Fitting a minibinder to a fungal glycolipid transfer protein domain

This site posed a problem of mixed chemistry. A largely nonpolar helical surface lay beside short strands and loops bearing arginines and exposed backbone, so a binder had to cover greasy side chains while giving polar groups a partner or access to water. The target was a glycolipid transfer protein domain-containing protein from Agaricomycetes, and the binder was an 85-residue helical miniprotein.

Target sequence: MMNLLRATMESATGGYVTRRLHVPQEVWSQGGAKLNNTSEKVRVVAILCSALEDLALQSSEYFGAGNVSSGLAMGIGSITRKEADAWQGKLEEFSAVCDGVVASFGKKLSVGEGFVVKKSTWSDRMTRSFDKLTNNGKTLDSPAAYVQGLRKLFLHVQLLDEHTKAVKAHPVAPAYAAFPIDMRASIEAKLKRCSEFFATVILTFVIRDLAQLLDKYVKRCEKWLEE

Starting binder sequence: SKMELILQFHEAAMKVLQHLDGGVSKEEIKKAVKKLAKEANISLKKVKRVLLKFARNAVSHFGSGDDDAIMDAAEKILDEVIAEN

Predicted complex (target, then binder):
């Protein structure tokens, strides 16, 4: 879904996001549609992009350059047990950023009711840092900033897809072959939970916004067809 | 077949969405509207109304993940517009 949505934002002709729905590129830039809570959404997207950029740097340090799923990213025997534990820790930190987004913005954005996992002692520190990050950012409260943020976010999420493919592969990708089986299972569960966060929290409000933008766009098409 | 006709109306509705981006010309849409009016034996105005209702139907089902529900609702829409006098 996210890759298809990003393609409609980047392609002059738009594209199909489902088998039955074409989304024109202009839908994302049209004026006059009021989207609720745009500033909060821009902030959420910026926080997640920043966290994914940090995660990408850590992935590059532990797995090397290239795509993790293709086997080009990894030298044989290069990951130590300490590095494997550190990588698992970095995924847990990203998962807690996702939890913080739900805790801080879930009610405001009407999302995340079915996504409840709290680490109370860790979440409190994360929430305070989270508030400083969101309050210190100069966030443009515009539809353009929102769409640009979504384009970057959906590109960065591909890192999580690459790791998911690598850990779930049969046989498992070389990047994960040295990991103990229980650690691979833990990493797979964390990646699955991150995927559920994007599918149920982020995409929920993006789909609502796109539906509003499309409804406005169809009304423009109606006026044109009546001529 | 009836399902083939419904799919043709749906494809034309998606072409209407592509027009404002310049992906599909006004002439191309006019040709599709005339073709569908003949095949469904309804007015050009009714065809245009069907196309808009199909576009709204696709939007309203977006996010449900059920593409078959879109086509079931589309069939009801077409039957209702054809039955109007």
């Amino acid at each position: 879904m996210m890759n298809l949505l990003r393609a409609t934002m980047e392609s002059a002709t738009g594209g199909y996001v489902t088998r039955r729905l074409h989304v024109p590129q202009e839908v994302w830039s049209q004026g006059g549609a009021k989207l609720n809570n745009t500033s909060e959404k821009v902030r959420v997207v910026a926080i997640l992009c920043s966290a994914l950029e940090d995660l990408a740097l850590q992935s590059s340090e532990y797995f090397g350059a290239g795509n993790v799923s293709s086997g080009l990213a990894m030298g044989i025997g290069s990951i130590t047990r300490k590095e494997a534990d550190a990588w698992q820790g970095k995924l847990e930190e990203f998962s807690a950023v996702c939890d913080g987004v739900v805790a801080s913005f879930g009610k405001k954005l009407s999302v995340g009711e079915g996504f409840v996992v709290k680490k109370s002692t860790w979440s409190d520190r994360m929430t305070r840092s989270f508030d400083k990050l969101t309050n210190n950012g100069k966030t443009l409260d515009s539809p353009a900033a929102y769409v640009q943020g979504l384009r970057k976010l959906f590109l960065h999420v591909q890192l999580l897809d690459e790791h998911t493919k690598a850990v779930k592969a049969h046989p498992v990708a070389p990047a994960y072959a040295a990991f103990p089986i229980d650690m691979r299972a833990s990493i797979e569960a964390k990646l699955k939970r991150c995927s559920e966060f994007f599918a149920t929290v982020i995409l929920t409000f993006v789909i609502r916004d796109l539906a509003q933008l499309l409804d406005k766009y169809v009304k423009r098409c109606e006026k044109w067809l009546e001529e | 077949s009836k399902m083939e006709l419904i799919l043709q109306f749906h494809e034309a509705a998606m072409k209407v969405l592509q027009h404002l981006d310049g992906g599909v010309s006004k002439e191309e849409i006019k040709k599709a509207v005339k073709k569908l009016a003949k095949e469904a034996n309804i007015s050009l105005k009714k065809v245009k109304r069907v196309l808009l209702k199909f576009a709204r139907n696709a939007v309203s089902h977006f996010g449900s993940g059920d593409d078959d529900a879109i086509m079931d609702a589309a069939e009801k829409i077409l039957d209702e517009v054809i039955a109007e006098n």

All structures and outcomes were computed rather than measured, with each effect coming from a comparison of predicted interfaces. Every variant was made from, and ranked against, the best design so far, called the reference. Changes were always in the binder.

The first variant had tyrosine in place of Asp21 and aspartate in place of Met71. Asp21, in helix 1, had hydrogen-bonded to the backbone of target Gln25 and Glu26, despite the like charge of that glutamate, and Met71, in helix 4, had rested on target Arg20. The variant ranked far lower. No reliable binding arrangement emerged. A bulky ring may have disrupted the backbone bonding, but either change could have been responsible.

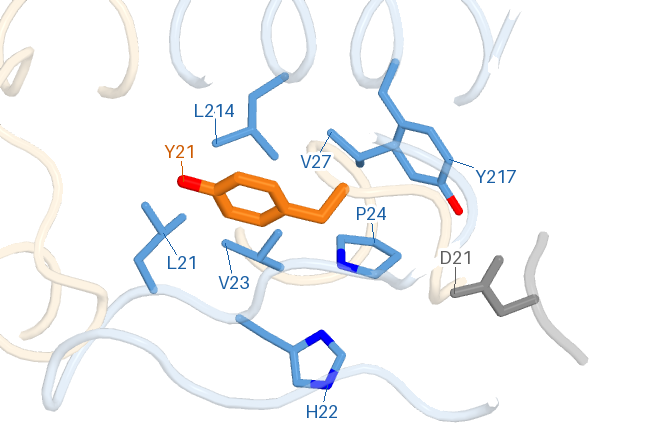
Tyrosine in place of Asp21, overlaid on the earlier pose near target Pro24 and Tyr217, with the old side chain gray, the new one orange and the target blue. In every panel, a dashed line is a polar contact in that particular model; the discussion ignores those that don't recur across predictions.

Next came isoleucine in place of Leu17, which had lain against target Tyr217, and tryptophan in place of Lys48, a helix 3 residue bonded to the backbone of target Leu225. This pair also ranked far lower. Ile17 added contact with target Pro24 and Val218, but Trp48 merely leaned on Leu225, and binder His19 and Asp21 lost hydrogen bonds. The added packing apparently could not offset the polar losses.

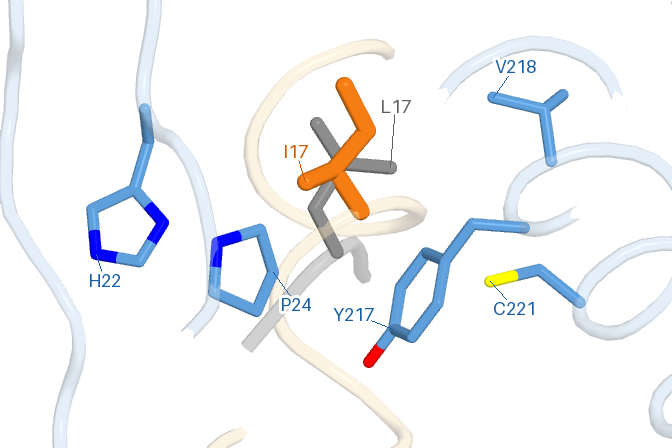
Isoleucine in place of Leu17, near target Pro24, Tyr217 and Val218.

Methionine in place of Leu17, beside target Tyr217, was combined with valine in place of Ile70, beside target Arg20. The design ranked higher and became the reference. Met17 kept the backbone hydrogen bond to Tyr217 and reached target Val218, while Val70 still met Arg20. A flexible, unbranched chain plausibly suited this surface, although neither change was tested alone.

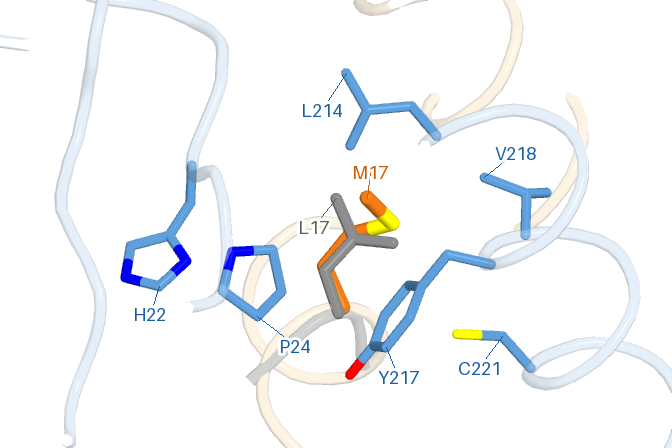
Methionine in place of Leu17, near target Tyr217 and Val218.

Helix 3 then received methionine in place of Ala58 and leucine in place of Val59, which had touched target Leu21 and Leu214, respectively. The ranking fell a long way. Both new side chains touched more of the target, yet binder Met14 left target Tyr16 and binder Val70 left target Arg20. The extra bulk may have pushed neighboring surfaces apart.

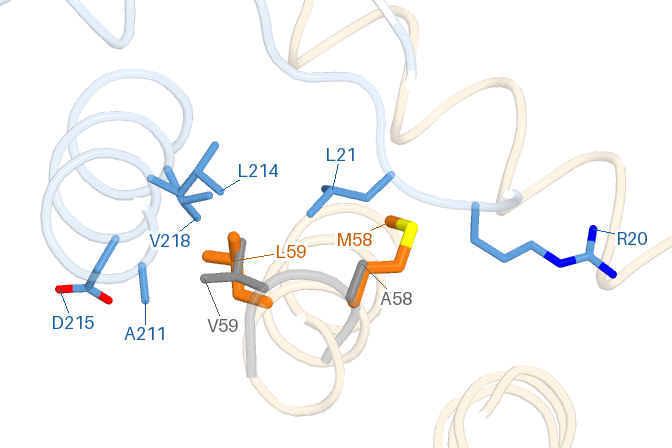
Methionine in place of Ala58 and leucine in place of Val59, near target Arg20, Leu21 and Leu214.

Another variant carried serine in place of Ala55, against target Val218, and asparagine in place of Asp68, which had formed a salt bridge with target Arg19. It ranked about level with the reference and was not kept. Ser55 still touched Val218, whereas Asn68 had no lasting partner, suggesting that this salt bridge was dispensable.

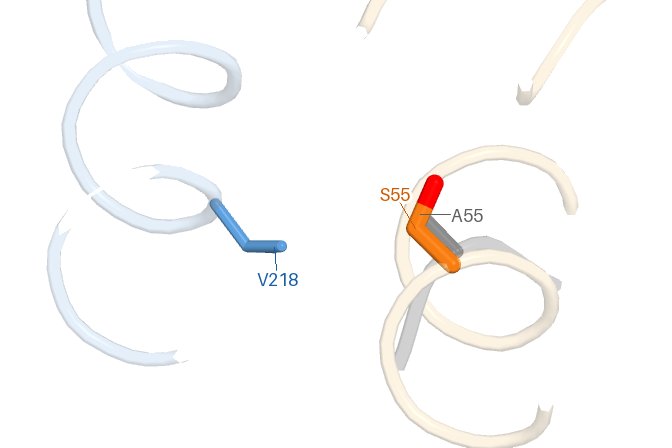
Serine in place of Ala55, beside target Val218.

Tryptophan in place of Asp67 altered a helix 4 residue that had held target Arg19 by a salt bridge and a hydrogen bond to its backbone, and had also touched target Arg20. This change alone ranked far lower. The ring retained only the Arg20 contact, and binder Met14 and Val70 lost packing too. A small carboxylate probably anchored this loop in a way that a neutral ring could not.

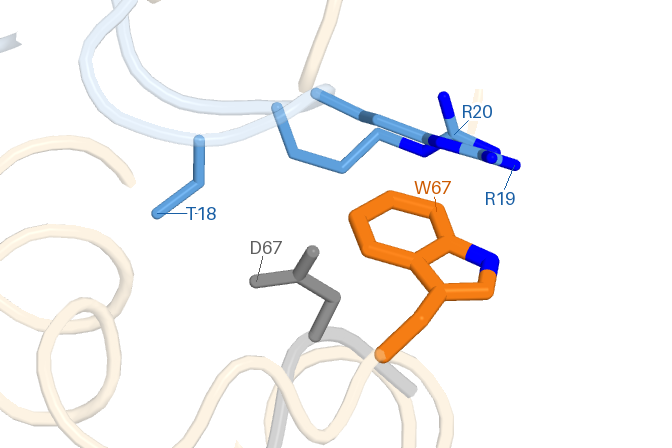
Tryptophan in place of Asp67, near target Arg19 and Arg20.

Phenylalanine in place of Lys26 was paired with methionine in place of Ala58. Lys26, in helix 2, had lain on target Trp224 and bonded to its backbone, while Ala58 had faced target Leu21. The result ranked far lower. With no dependable model of the complex, blame could not be divided between the two bulky, nonpolar newcomers.

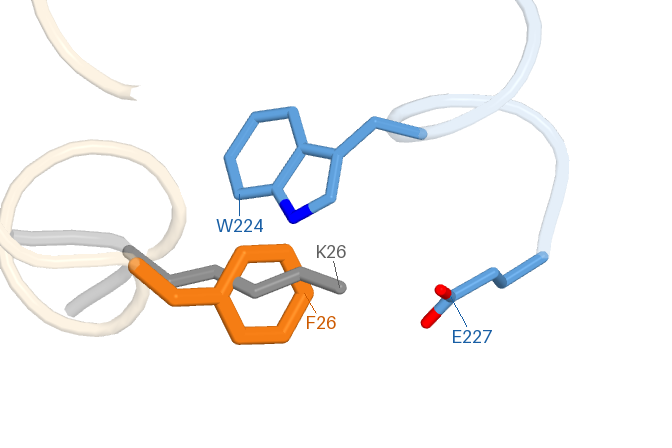
Phenylalanine in place of Lys26, near target Trp224 and Glu227.

Leucine in place of Met14 changed a helix 1 side chain that had spanned target Tyr16, Leu21 and His22. The variant ranked lower. Leu14 reached only Tyr16, so the shorter, branched chain seemed unable to cover this patch despite being similarly hydrophobic.

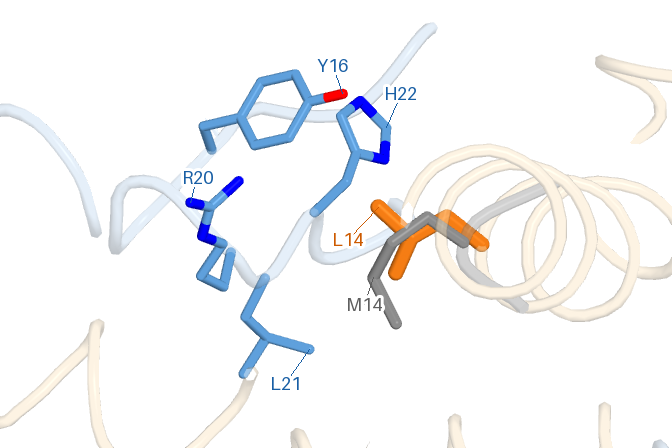
Leucine in place of Met14, near target Tyr16, Leu21 and His22.

Methionine in place of Lys26 was tested by itself, at the position that had packed and hydrogen-bonded with target Trp224. It ranked far below the reference. Again the binder found no convincing placement. A long, greasy side chain may have been unsuitable at this edge, though there were no contacts to show why.

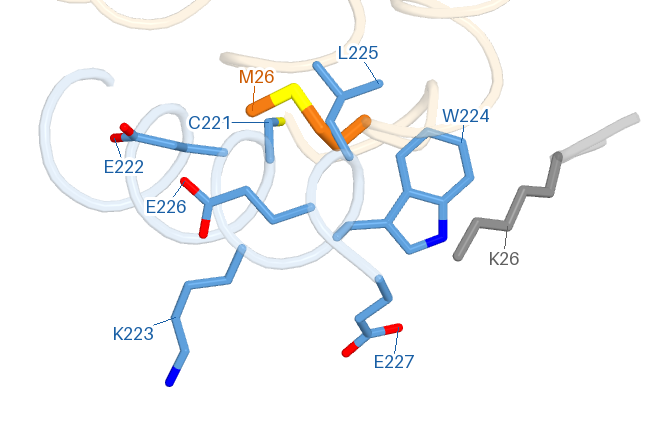
Methionine in place of Lys26, overlaid on the earlier pose near target Trp224 and Glu227.

Arginine in place of Met14 came with glycine in place of Asp67, replacing the residues that had covered target Tyr16, Leu21 and His22 and gripped target Arg19. Together they ranked far lower. Arg14 only grazed Tyr16, Gly67 made no persistent contact, and binder His10 lost its bond to the backbone of target Arg20. Both positions had already proved sensitive alone, so both changes probably contributed.

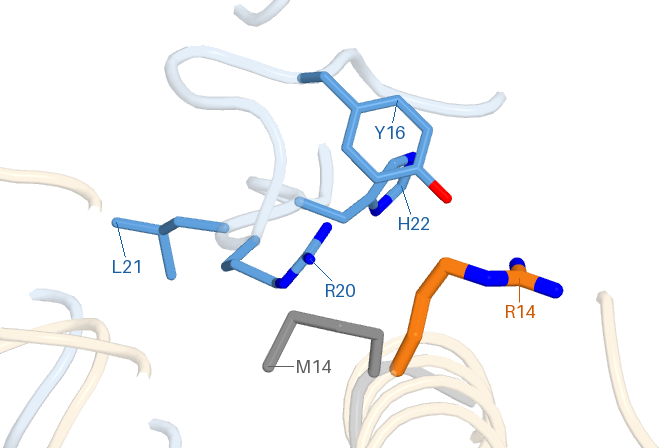
Arginine in place of Met14, near target Tyr16, Leu21 and His22.

The next variant had asparagine in place of Lys26, the partner of target Trp224, and tryptophan in place of Val70, which had rested on target Arg20. The ranking was essentially unchanged, and the reference stayed. Both new residues touched the same partners, and binder Asp67 gained a salt bridge with Arg20. Asn26 lacked the backbone bond, so loss of that bond seemed insufficient to explain the result with methionine, unless Trp70 compensated here.

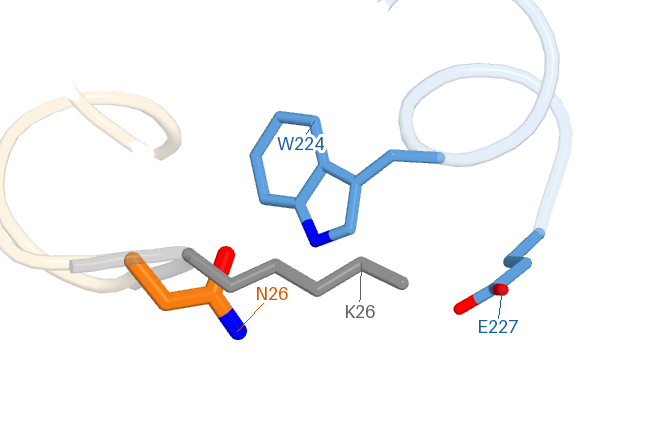
Asparagine in place of Lys26, near target Trp224 and Glu227.

Isoleucine in place of Val59 enlarged a side chain that had met target Leu214. This variant ranked higher and was carried forward. Ile59 kept that contact and also reached target Ala211. One additional carbon, with valine's branching near the backbone preserved, probably filled spare room on the nonpolar helix face.

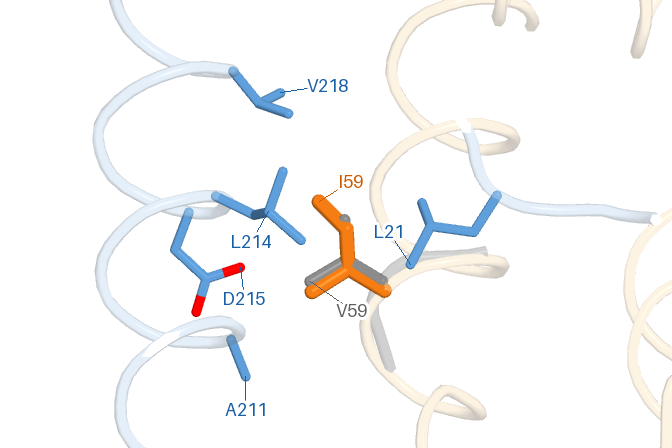
Isoleucine in place of Val59, near target Ala211 and Leu214.

Alanine in place of Ile29 trimmed a helix 2 residue lying against target Trp224. The design ranked much the same and was set aside. Ala29 still touched the tryptophan, and while binder His19 lost its hydrogen bond there, binder Lys26 regained one. Bulk at position 29 appeared unnecessary.

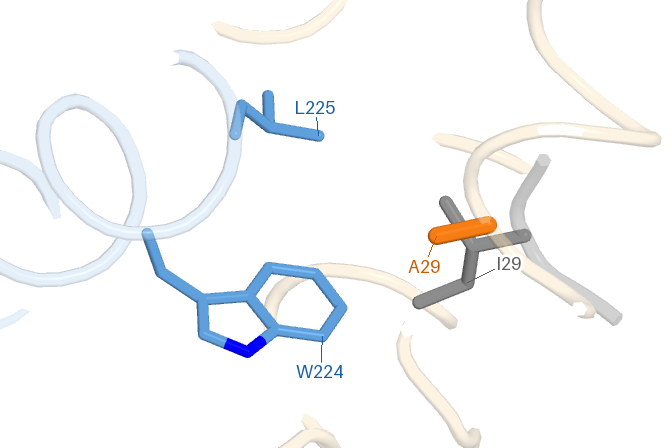
Alanine in place of Ile29, near target Trp224 and Leu225.

Tyrosine in place of Phe62 added a hydroxyl to a helix 3 ring that had touched target Met1, Val17, Thr18, Leu21, Ile207 and Leu210. Its rank was comparable to that of the reference, which was retained. Tyr62 kept most of the packing and bonded to the backbone of Ile207. The new bond may only have repaid the cost of taking a hydroxyl out of water.

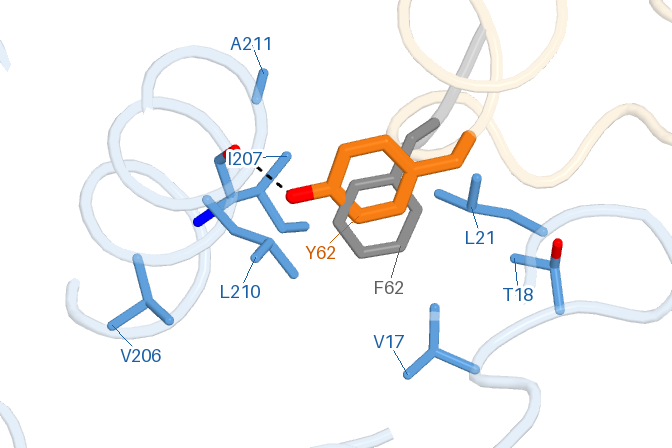
Tyrosine in place of Phe62, near target Leu21, Ile207 and Leu210.

Leucine in place of Gln18, beside target His22, accompanied arginine in place of Lys48, which had bonded to the backbone of target Leu225. The pair ranked lower. Both kept their neighbors, but Arg48 made no hydrogen bond, and binder Met14 lost target Tyr16. As with tryptophan at position 48, the missing bond was a plausible but unisolated cause.

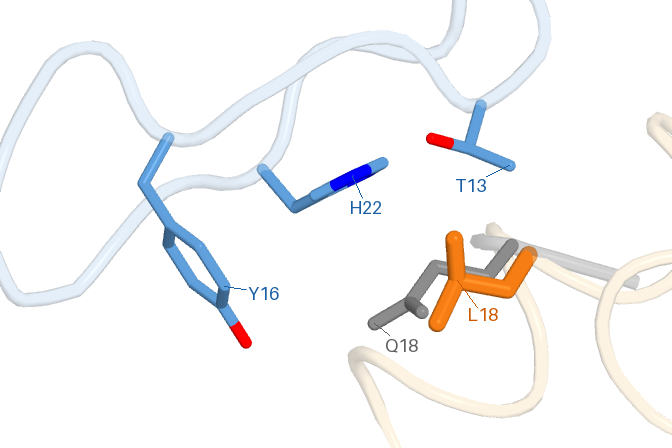
Leucine in place of Gln18, near target Tyr16 and His22.

Helix 3 next took methionine in place of Ala55, by now only brushing target Val218, and leucine in place of Phe62, which had spread over target Leu21, Ile207, Leu210 and their neighbors. Ranking higher, this variant became the new reference. Met55 packed against Val218 and target Cys221, while Leu62 kept just those named partners. Growing at one position and shrinking at the other may have seated the helix better, but the credit could not be separated.

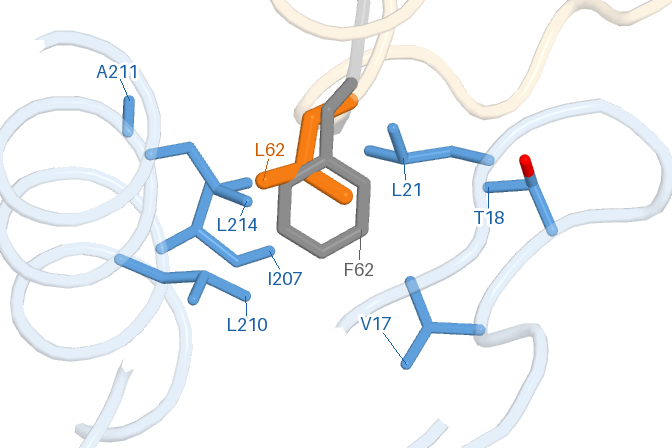
Leucine in place of Phe62, near target Leu21, Ile207 and Leu210.

Tyrosine in place of Val16 was joined by aspartate in place of Met71. Val16 had nestled among target Cys221, Trp224 and Leu225, and Met71 had lain along target Arg20. This combination ranked lower. Tyr16 lost Cys221, and although Asp71 formed a salt bridge with Arg20, binder His10 lost its bond to that residue's backbone. The new charge pair seemingly did not make up for the disturbed fit.

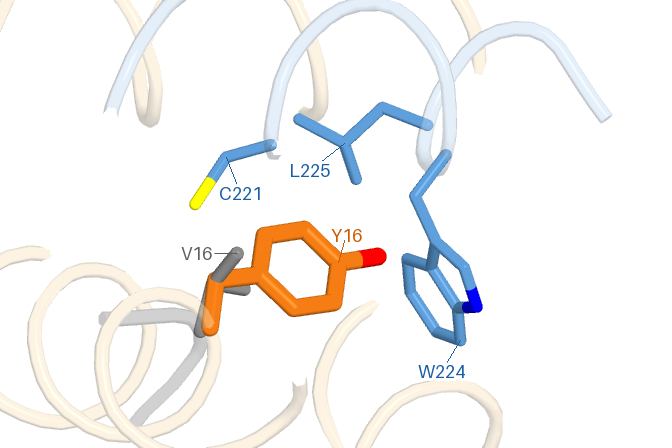
Tyrosine in place of Val16, near target Cys221, Trp224 and Leu225.

Valine in place of His19 was tried with glycine in place of Lys26. His19 had touched target Tyr217, Cys221 and Trp224, and Lys26 had bonded to the backbone of Trp224 and target Glu227. The variant ranked on a par with the reference and was not adopted. Val19 kept only Trp224, which Gly26 scarcely reached, but binder Leu20 gained contact with target Arg220, Cys221 and Trp224, perhaps making up the difference.

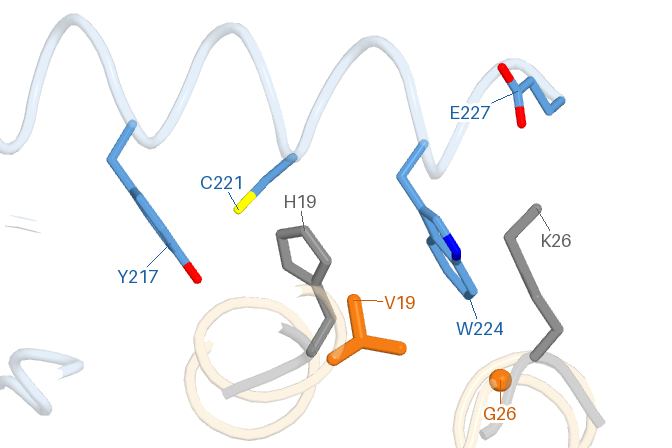
Valine in place of His19 and glycine in place of Lys26, near target Tyr217, Cys221 and Trp224.

The best design therefore carried Met17, Met55, Ile59, Leu62 and Val70. It ranked far higher than the starting binder, and its interface was predicted with confidence.

Final binder sequence: SKMELILQFHEAAMKVMQHLDGGVSKEEIKKAVKKLAKEANISLKKVKRVLLKFMRNAISHLGSGDDDAVMDAAEKILDEVIAEN

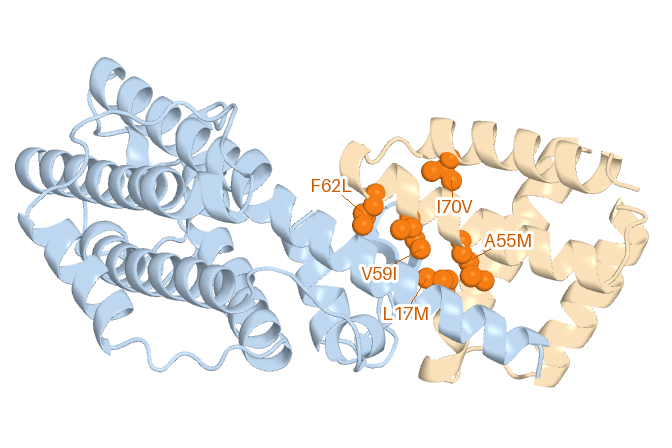
The final complex, with the target pale blue, the binder pale orange and side chains that differ from the start as orange spheres.

Overall, the predictions favored fitted, nonaromatic hydrophobic side chains along the target helix from Ile207 to Leu225: methionine at binder positions 17 and 55, isoleucine at 59 and leucine at 62, though only the isoleucine was tested alone. On the strand and loop side, they favored the long reach of binder Met14 across target Tyr16, Leu21 and His22, and the carboxylate of binder Asp67 at target Arg19. More tentatively, they supported keeping binder Val16, Asp21, Lys48, Ala58 and Met71, whose replacements came only in pairs. Binder positions 19, 29, 68 and 70 looked more permissive. The predictions argued against large nonpolar residues at binder position 26, against trading away the charge at 67, and against adding bulk or a new polar contact at the expense of the surrounding fit.